# Fitting a nanobody to a leucine-rich repeat domain

The target is a disease resistance R13L4/SHOC-2-like LRR domain-containing protein from Rotaria.

Target sequence: MFFINDVVPHTLSNLQRLHTLSIINTPINKMTEQLGTLQKLESLALDKCSLSQLPNLSGLSKLIRLSLPNNRLSKLEGLIEIRSLSLYKNLFTEIPTLVVPEALGRLDMNFNPVMDMSIVTSFTNLTELRLSETKISFIPPEIHELERLSFLDLAHTQINRIPRTILVMSSLQYLVVQRNAFPQEEIDSIKMELTKQQSKITLLI

Starting nanobody: DVQLVESGGGLVQPGGSLRLSCAASESISDFDAMAWYRQGPGEQRELVAVIIDRDRTYYADSVKGRFTISRDNAKNMVYLLMSNLRPEDTAVYYCNRLPNGPWGQGTQVTVSS

Here is the predicted structure of the unmutated complex.
Amino acid sequence: MFFINDVVPHTLSNLQRLHTLSIINTPINKMTEQLGTLQKLESLALDKCSLSQLPNLSGLSKLIRLSLPNNRLSKLEGLIEIRSLSLYKNLFTEIPTLVVPEALGRLDMNFNPVMDMSIVTSFTNLTELRLSETKISFIPPEIHELERLSFLDLAHTQINRIPRTILVMSSLQYLVVQRNAFPQEEIDSIKMELTKQQSKITLLI
Amino acid sequence: DVQLVESGGGLVQPGGSLRLSCAASESISDFDAMAWYRQGPGEQRELVAVIIDRDRTYYADSVKGRFTISRDNAKNMVYLLMSNLRPEDTAVYYCNRLPNGPWGQGTQVTVSS
Repeated sequence: MFFINDVVPHTLSNLQRLHTLSIINTPINKMTEQLGTLQKLESLALDKCSLSQLPNLSGLSKLIRLSLPNNRLSKLEGLIEIRSLSLYKNLFTEIPTLVVPEALGRLDMNFNPVMDMSIVTSFTNLTELRLSETKISFIPPEIHELERLSFLDLAHTQINRIPRTILVMSSLQYLVVQRNAFPQEEIDSIKMELTKQQSKITLLI
Repeated sequence: DVQLVESGGGLVQPGGSLRLSCAASESISDFDAMAWYRQGPGEQRELVAVIIDRDRTYYADSVKGRFTISRDNAKNMVYLLMSNLRPEDTAVYYCNRLPNGPWGQGTQVTVSS
């Protein structure tokens, strides 16, 4: 593992053996092309790096964990077989399409202006989905088809109801929907359904 | 897989305080939901507190106002500050990385006169 904080390296070429690289609070815009040469990387984290764009990352054939929190990104390309993706607090208006969507197990896009979550149904092995502080107003009913989804966070969005098929998902353990404008009758109905089903879902509402 | 080790339990009188600690074997971040659970004798494990992300927490009604969950990501630590303890708080306390983290041994808290 290699960690960079507040230091701007002249070159990354000496890091060819790294499996894990984490850079925080360090502007790296002039060095992003060199990141594509680190062919052994399995995990890359670029937190508060003042990024507005990244080059195509398809050269990172072993990359399975990518975390890009607190940047100004709106587009990502070249992700081949990502298992964990965090785009926390960026400028994405759409959830990225992925070449191997069934590889994705964890997606965090909290604090992005995303409006449409329908593509998440293609992430068939997803276990964690975080979309709080977004502009989402509609949950696709097909989300119940995600048989491994255990953690769903849609707090502080524009939703005003929850599809009842979500409340009976056997895989779901945590449903975080705080700070939404639910009518009280919807809140009561959700709680009644969970009781009726003897659900093990932990509801944070 | 992250490993979590709980500590800080003990015997305390009613009205007393304890701080539980949870050491993580790997980095934890503001994007990881971390929780404390507890399990009394013959009972099912129940949720006590969650730190959902950097800004959001949740508490079970039985502990609101008495317990505080916090984290120190630089030290890979999660804490549970328990105050005004009652005999019904007696349990083994576990921390967990949500949703599917493994369970450790926990730390025993006993509140008795």

Every structure here, and every gain, loss or unchanged result, is a computational estimate rather than a measurement.

## The CDR1 and CDR2 loops

The first variant combines the nanobody swaps F31K and Y58F (numbering is sequential along each chain). F31 in CDR1 rests against target P69 and Y88, and Y58 in CDR2 against target L204. The modelled interface deteriorates sharply, leaving no reliable pose. Trading an aromatic ring for a flexible, charged chain may be responsible. The starting nanobody remains the working design, which changes only when a variant beats it.

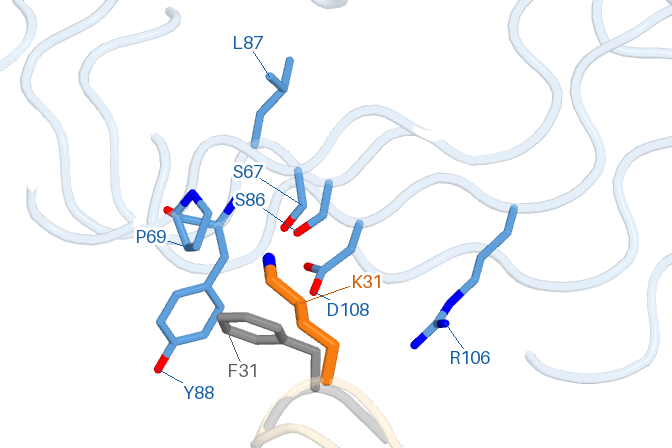
F31K overlaid on the earlier pose near target P69 and Y88, with the old side chain gray, the new one orange and target residues blue. Here and below, any dashes link polar atoms that lie close in one sampled model; a bond that most other predictions lack is treated as absent in the text.

Next come I52L and R54V in CDR2, where I52 meets target L204 and R54 only grazes target N70 and Y88. The modelled interface improves greatly, and both swaps join the working design. L52 reaches target V176 as well as L204, and its backbone hydrogen-bonds to target R130. V54 settles against target Y88, while the binder's T57 backbone bonds to target Q178. This closer fit apparently outweighs a lost salt bridge between binder D32 and target R106.

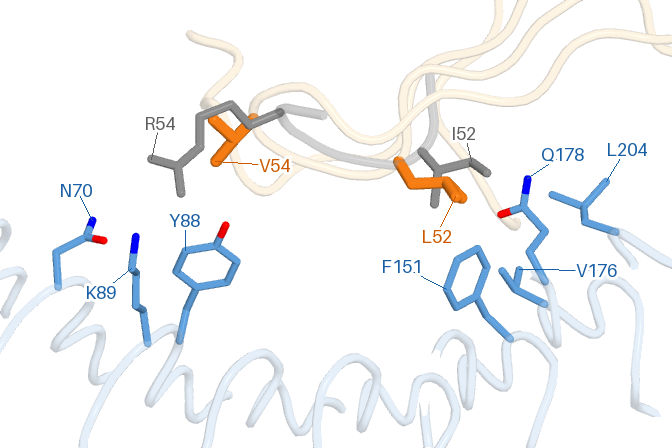
I52L and R54V with target Y88, V176 and L204.

## CDR3 and the target's aromatic patch

D53Q arrives with P99Y. D53 touches target Y88 and hydrogen-bonds to target N110, although it lies near the like-charged target D153. In CDR3, P99 nestles among target E128, S150, F151 and Y174. A large deterioration follows, with no dependable placement of the nanobody. Tyrosine may be too bulky for proline's niche.

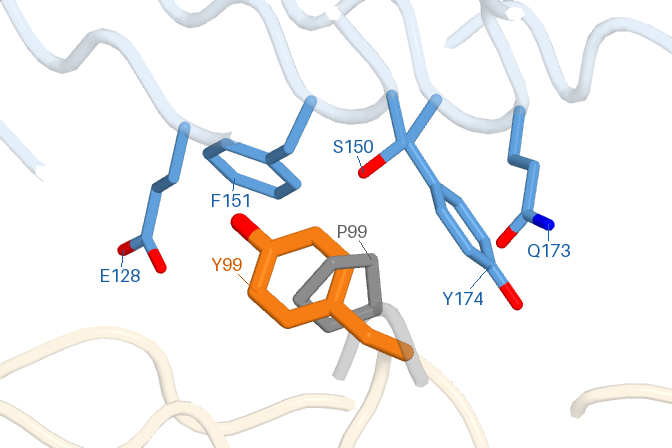
P99Y beside target E128, F151 and Y174.

A33I and N100Y replace an alanine lying on target F151 and an asparagine hydrogen-bonded to target Q173. The modelled interface deteriorates severely. The pose is uncertain, so crowding by the larger side chains is only a guess.

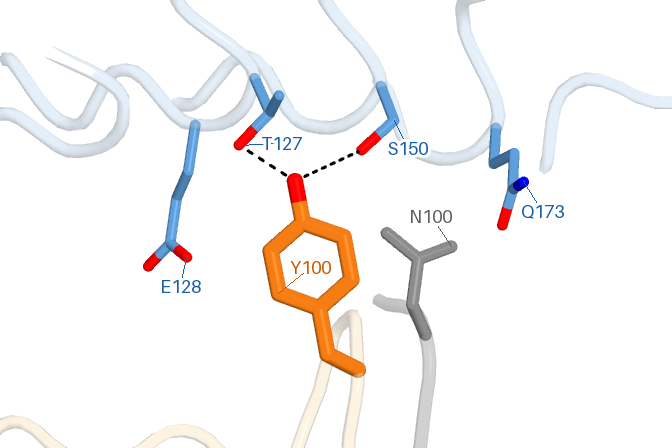
N100Y near target S150 and Q173.

A33S changes the same alanine, alongside Y58W, whose tyrosine contacts target Q178 and L204. The modelled interface improves, and both swaps are kept. S33 holds the F151 contact and hydrogen-bonds to target R130, which loses its bond to the binder's F31 backbone. W58 lies on target L204. The small hydroxyl, the broader ring or both could be helping.

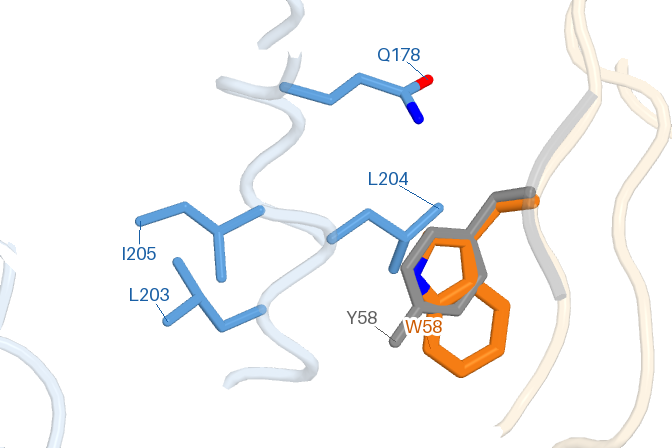
Y58W beside target Q178 and L204.

## Around target R130 and D153

F31Q and L52V alter the ring on target P69 and Y88 and the leucine on target V176. The modelled interface deteriorates. Q31 retains only Y88, while V52 scarcely reaches the target and loses the backbone bond to target R130. Reduced nonpolar contact is the likely cost.

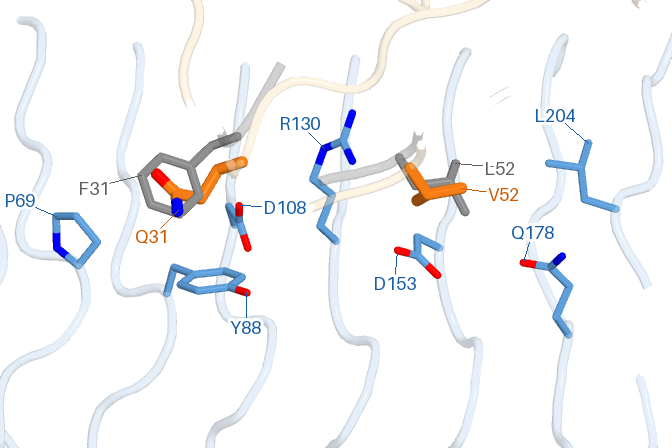
F31Q and L52V with target P69, Y88, R130 and L204.

R56W is paired with N100S. R56 makes a salt bridge to target D153 and a hydrogen bond to target S132, despite sitting near target R179; N100 bonds to target Q173. Here the modelled interface deteriorates markedly. W56 leans on target R179 and bonds to target E133, while S100 finds no lasting partner. The new contacts probably cannot repay the lost charge pair and hydrogen bonds.

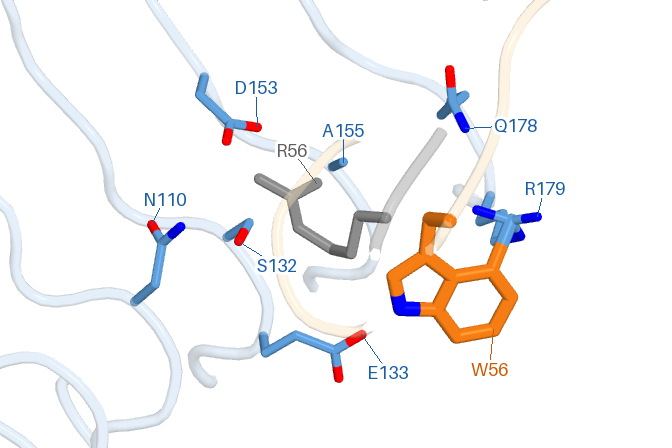
R56W among target S132, E133, D153 and R179.

L52G and P99N replace the leucine on target V176 and the proline against target F151 and Y174. The result is a steep deterioration and no trustworthy pose. Both swaps remove nonpolar surface and add backbone freedom, which could loosen CDR2 and CDR3 together.

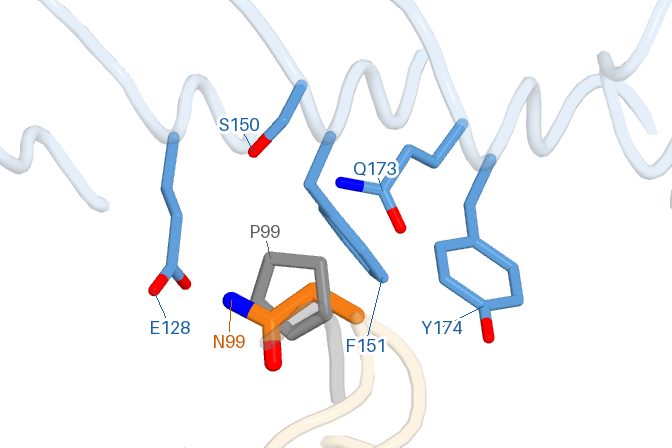
P99N overlaid on the earlier pose near target F151 and Y174.

D53F and R56Y put aromatic rings where D53 bonds to target N110 and R56 pairs with target D153. The modelled interface deteriorates heavily. F53 spreads over target Y88, N110, F111 and S132, and Y56 meets target A155 and R179. However, the salt bridge is gone, and binder S33, L52 and V54 all lose contacts, suggesting that the rings disturb the surrounding fit.

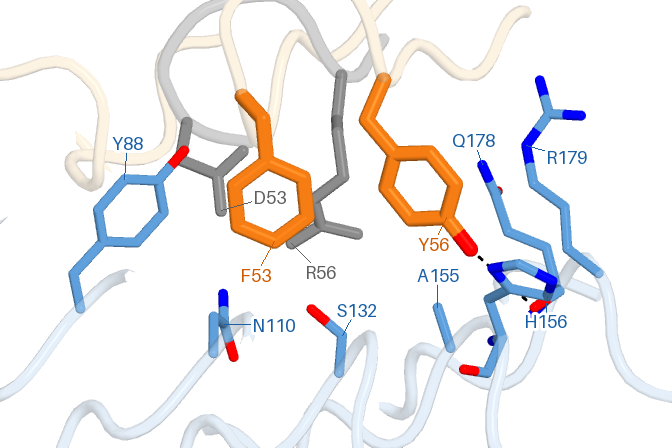
D53F and R56Y with target Y88, N110, A155 and R179.

S33P and W58Y exchange the serine bonded to target R130 and the tryptophan on target L204. The deterioration is large. P33 touches target R130 and F151 but cannot make serine's hydrogen bond, and Y58 stays on L204. Binder F31 and D32 regain their original polar contacts, while D53 loses its bond to target N110. Removing both swaps behind an earlier gain plausibly explains the drop, without separating their effects.

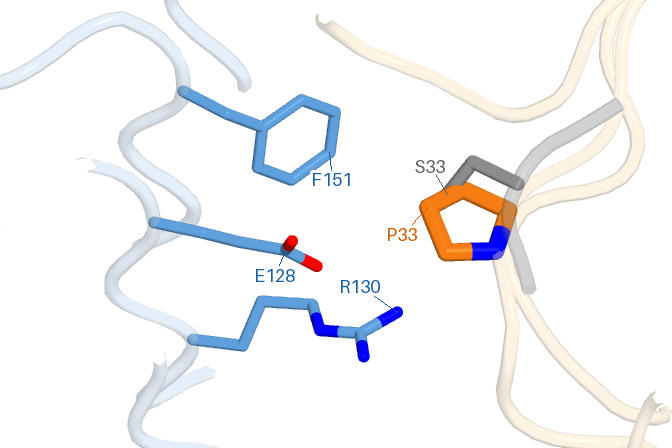
S33P beside target R130 and F151.

## The target's Y88 loop and its neighbours

M34I and D55Y change two residues with no persistent target contact. The modelled interface improves, and the working design takes both. I34 still has no steady partner, but Y55 lies against target Y88, K89 and F111 and hydrogen-bonds to K89. Binder D30 gains a salt bridge to target K48 and a hydrogen bond to target N70, though it also nears the negative target D47.

Tyrosine's ring and hydroxyl seem well suited to this partly aromatic, partly polar patch, but I34 may help indirectly. The gain comes despite S33 leaving target F151, and L52 and D53 losing their hydrogen bonds.

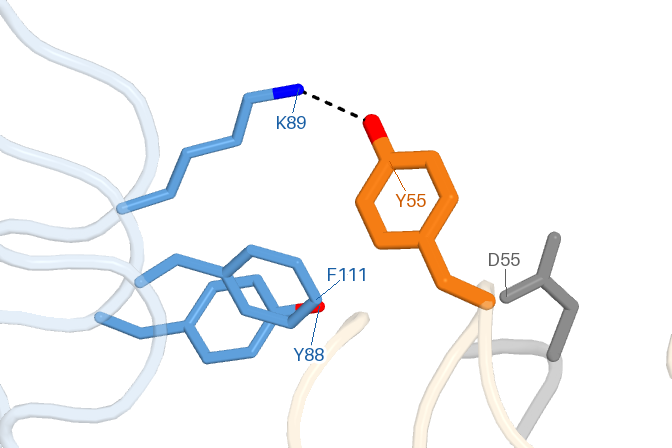
D55Y with target Y88, K89 and F111.

L52V and D53S shorten the leucine spanning target V176 and L204 and the aspartate against target Y88. This time the modelled interface deteriorates. V52 makes a backbone bond to target R130 but gives up the nonpolar contacts, and S53 merely brushes target N110. Binder D30 also loses its new bonds. Gains at binder F31 and D32 apparently fall short of compensating.

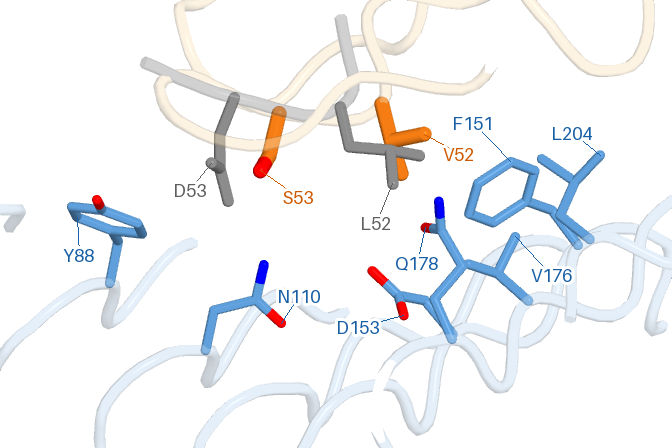
L52V and D53S near target Y88, N110, V176 and L204.

F31I comes with P99W. F31 now sits among target P69, S86, Y88 and R106, and P99 against target E128, F151 and Y174. The modelled interface deteriorates substantially. I31 has no stable contact, while W99 touches only the partners proline already had. The variant seems to give up a CDR1 anchor for bulk that reaches nothing new.

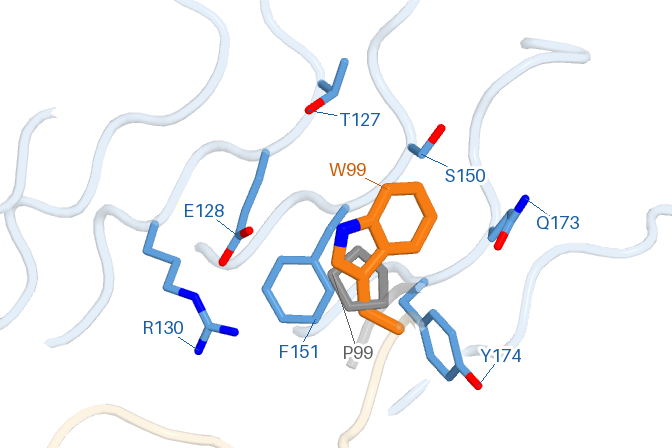
P99W beside target E128, F151 and Y174.

F31N and D53M change two residues that both lean on target Y88. A sharp deterioration results. N31 keeps Y88 and bonds to target D108, M53 shifts to target N110 and F111, and binder D30 disengages. As with the other swaps at position 31, losing the broad phenyl ring is a likely contributor.

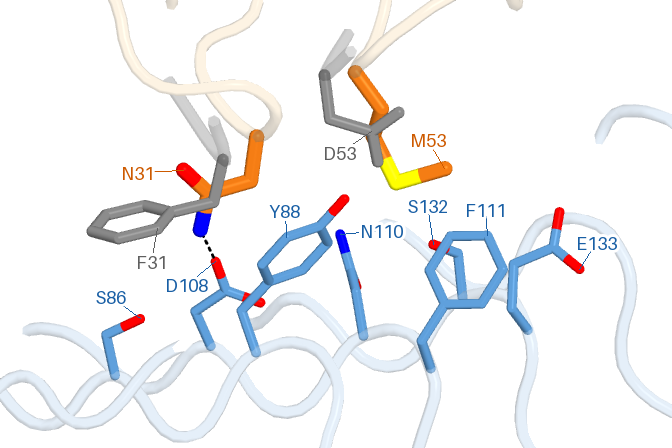
F31N and D53M with target Y88, D108, N110 and F111.

## The strands around target F151

L52I and L98Q replace two leucines, the first on target V176 and L204, the second on target F151 and Y174. The modelled interface deteriorates strongly. I52 gains a backbone bond to target R130 but loses V176, and Q98 bonds to Y174 but leaves F151. Even with a new salt bridge from binder R97 to target E128, polar contacts appear to be poor substitutes for the leucines' fit.

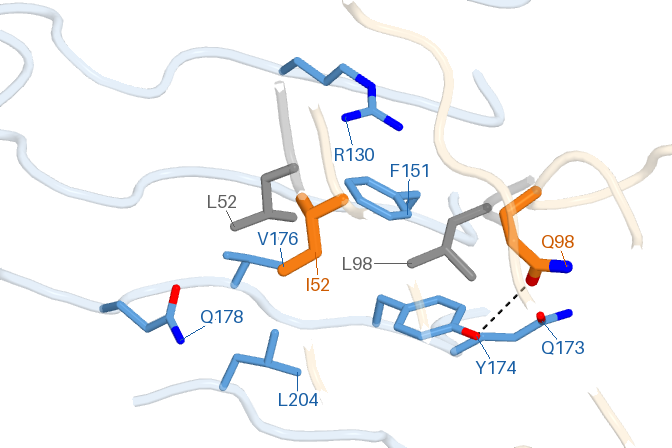
L52I and L98Q with target F151, Y174, V176 and L204.

S33W and D53F introduce rings in place of the serine bonded to target R130 and the aspartate on target Y88. The modelled interface deteriorates drastically, and no convincing pose emerges. Position 33 may have little room, which would also fit the isoleucine result.

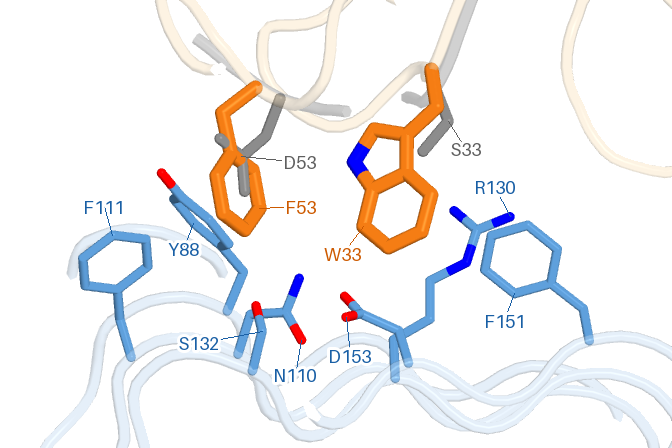
S33W and D53F near target Y88, R130 and F151.

L98V and P99D alter the CDR3 pair that covers target F151 and Y174. The modelled interface deteriorates by a wide margin. V98 retains only F151, and D99 loses proline's contacts while placing a negative charge near target E128. Repulsion probably compounds the loss of nonpolar contact.

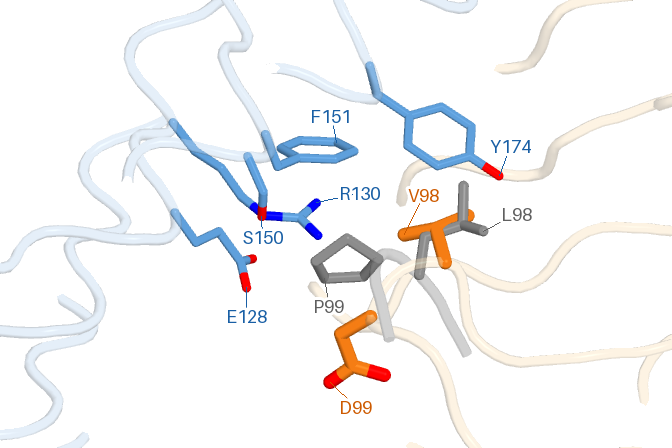
L98V and P99D beside target E128, F151 and Y174.

## The whole interface

The best design carries I52L, R54V, A33S, Y58W, M34I and D55Y. Its modelled interface is greatly improved over the start and is predicted with confidence.

Final nanobody: DVQLVESGGGLVQPGGSLRLSCAASESISDFDSIAWYRQGPGEQRELVAVILDVYRTWYADSVKGRFTISRDNAKNMVYLLMSNLRPEDTAVYYCNRLPNGPWGQGTQVTVSS

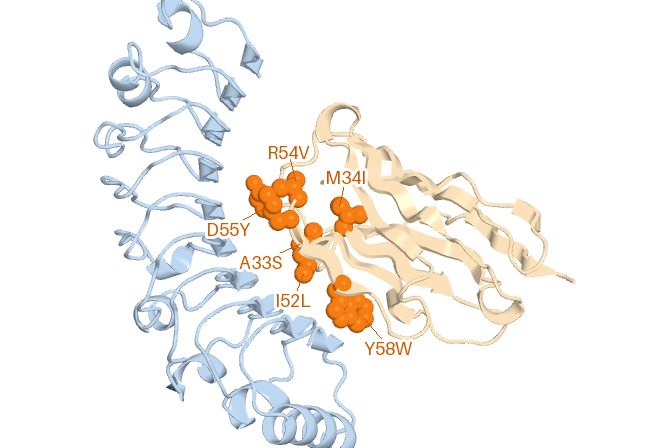
The final complex, with the target pale blue, the binder pale orange and side chains that differ from the start as orange spheres.

Because every variant pairs two swaps, preferences at single positions are inferences. The predictions favor nonpolar or aromatic cover for three patches: binder F31 and Y55 around target Y88, binder L52 and W58 at target V176 and L204, and binder L98 and the compact P99 on target F151 and Y174.

Between these patches, they favor specific polar partners, namely a small serine at binder position 33 for target R130 and an arginine at 56 for target D153. They weigh against removing the ring at 31, shortening the leucines, putting bulk at 33 or 53, making 56 aromatic and replacing P99. On this surface, the best-supported approach is to preserve those anchors and add contacts from underused positions, as at 54 and 55.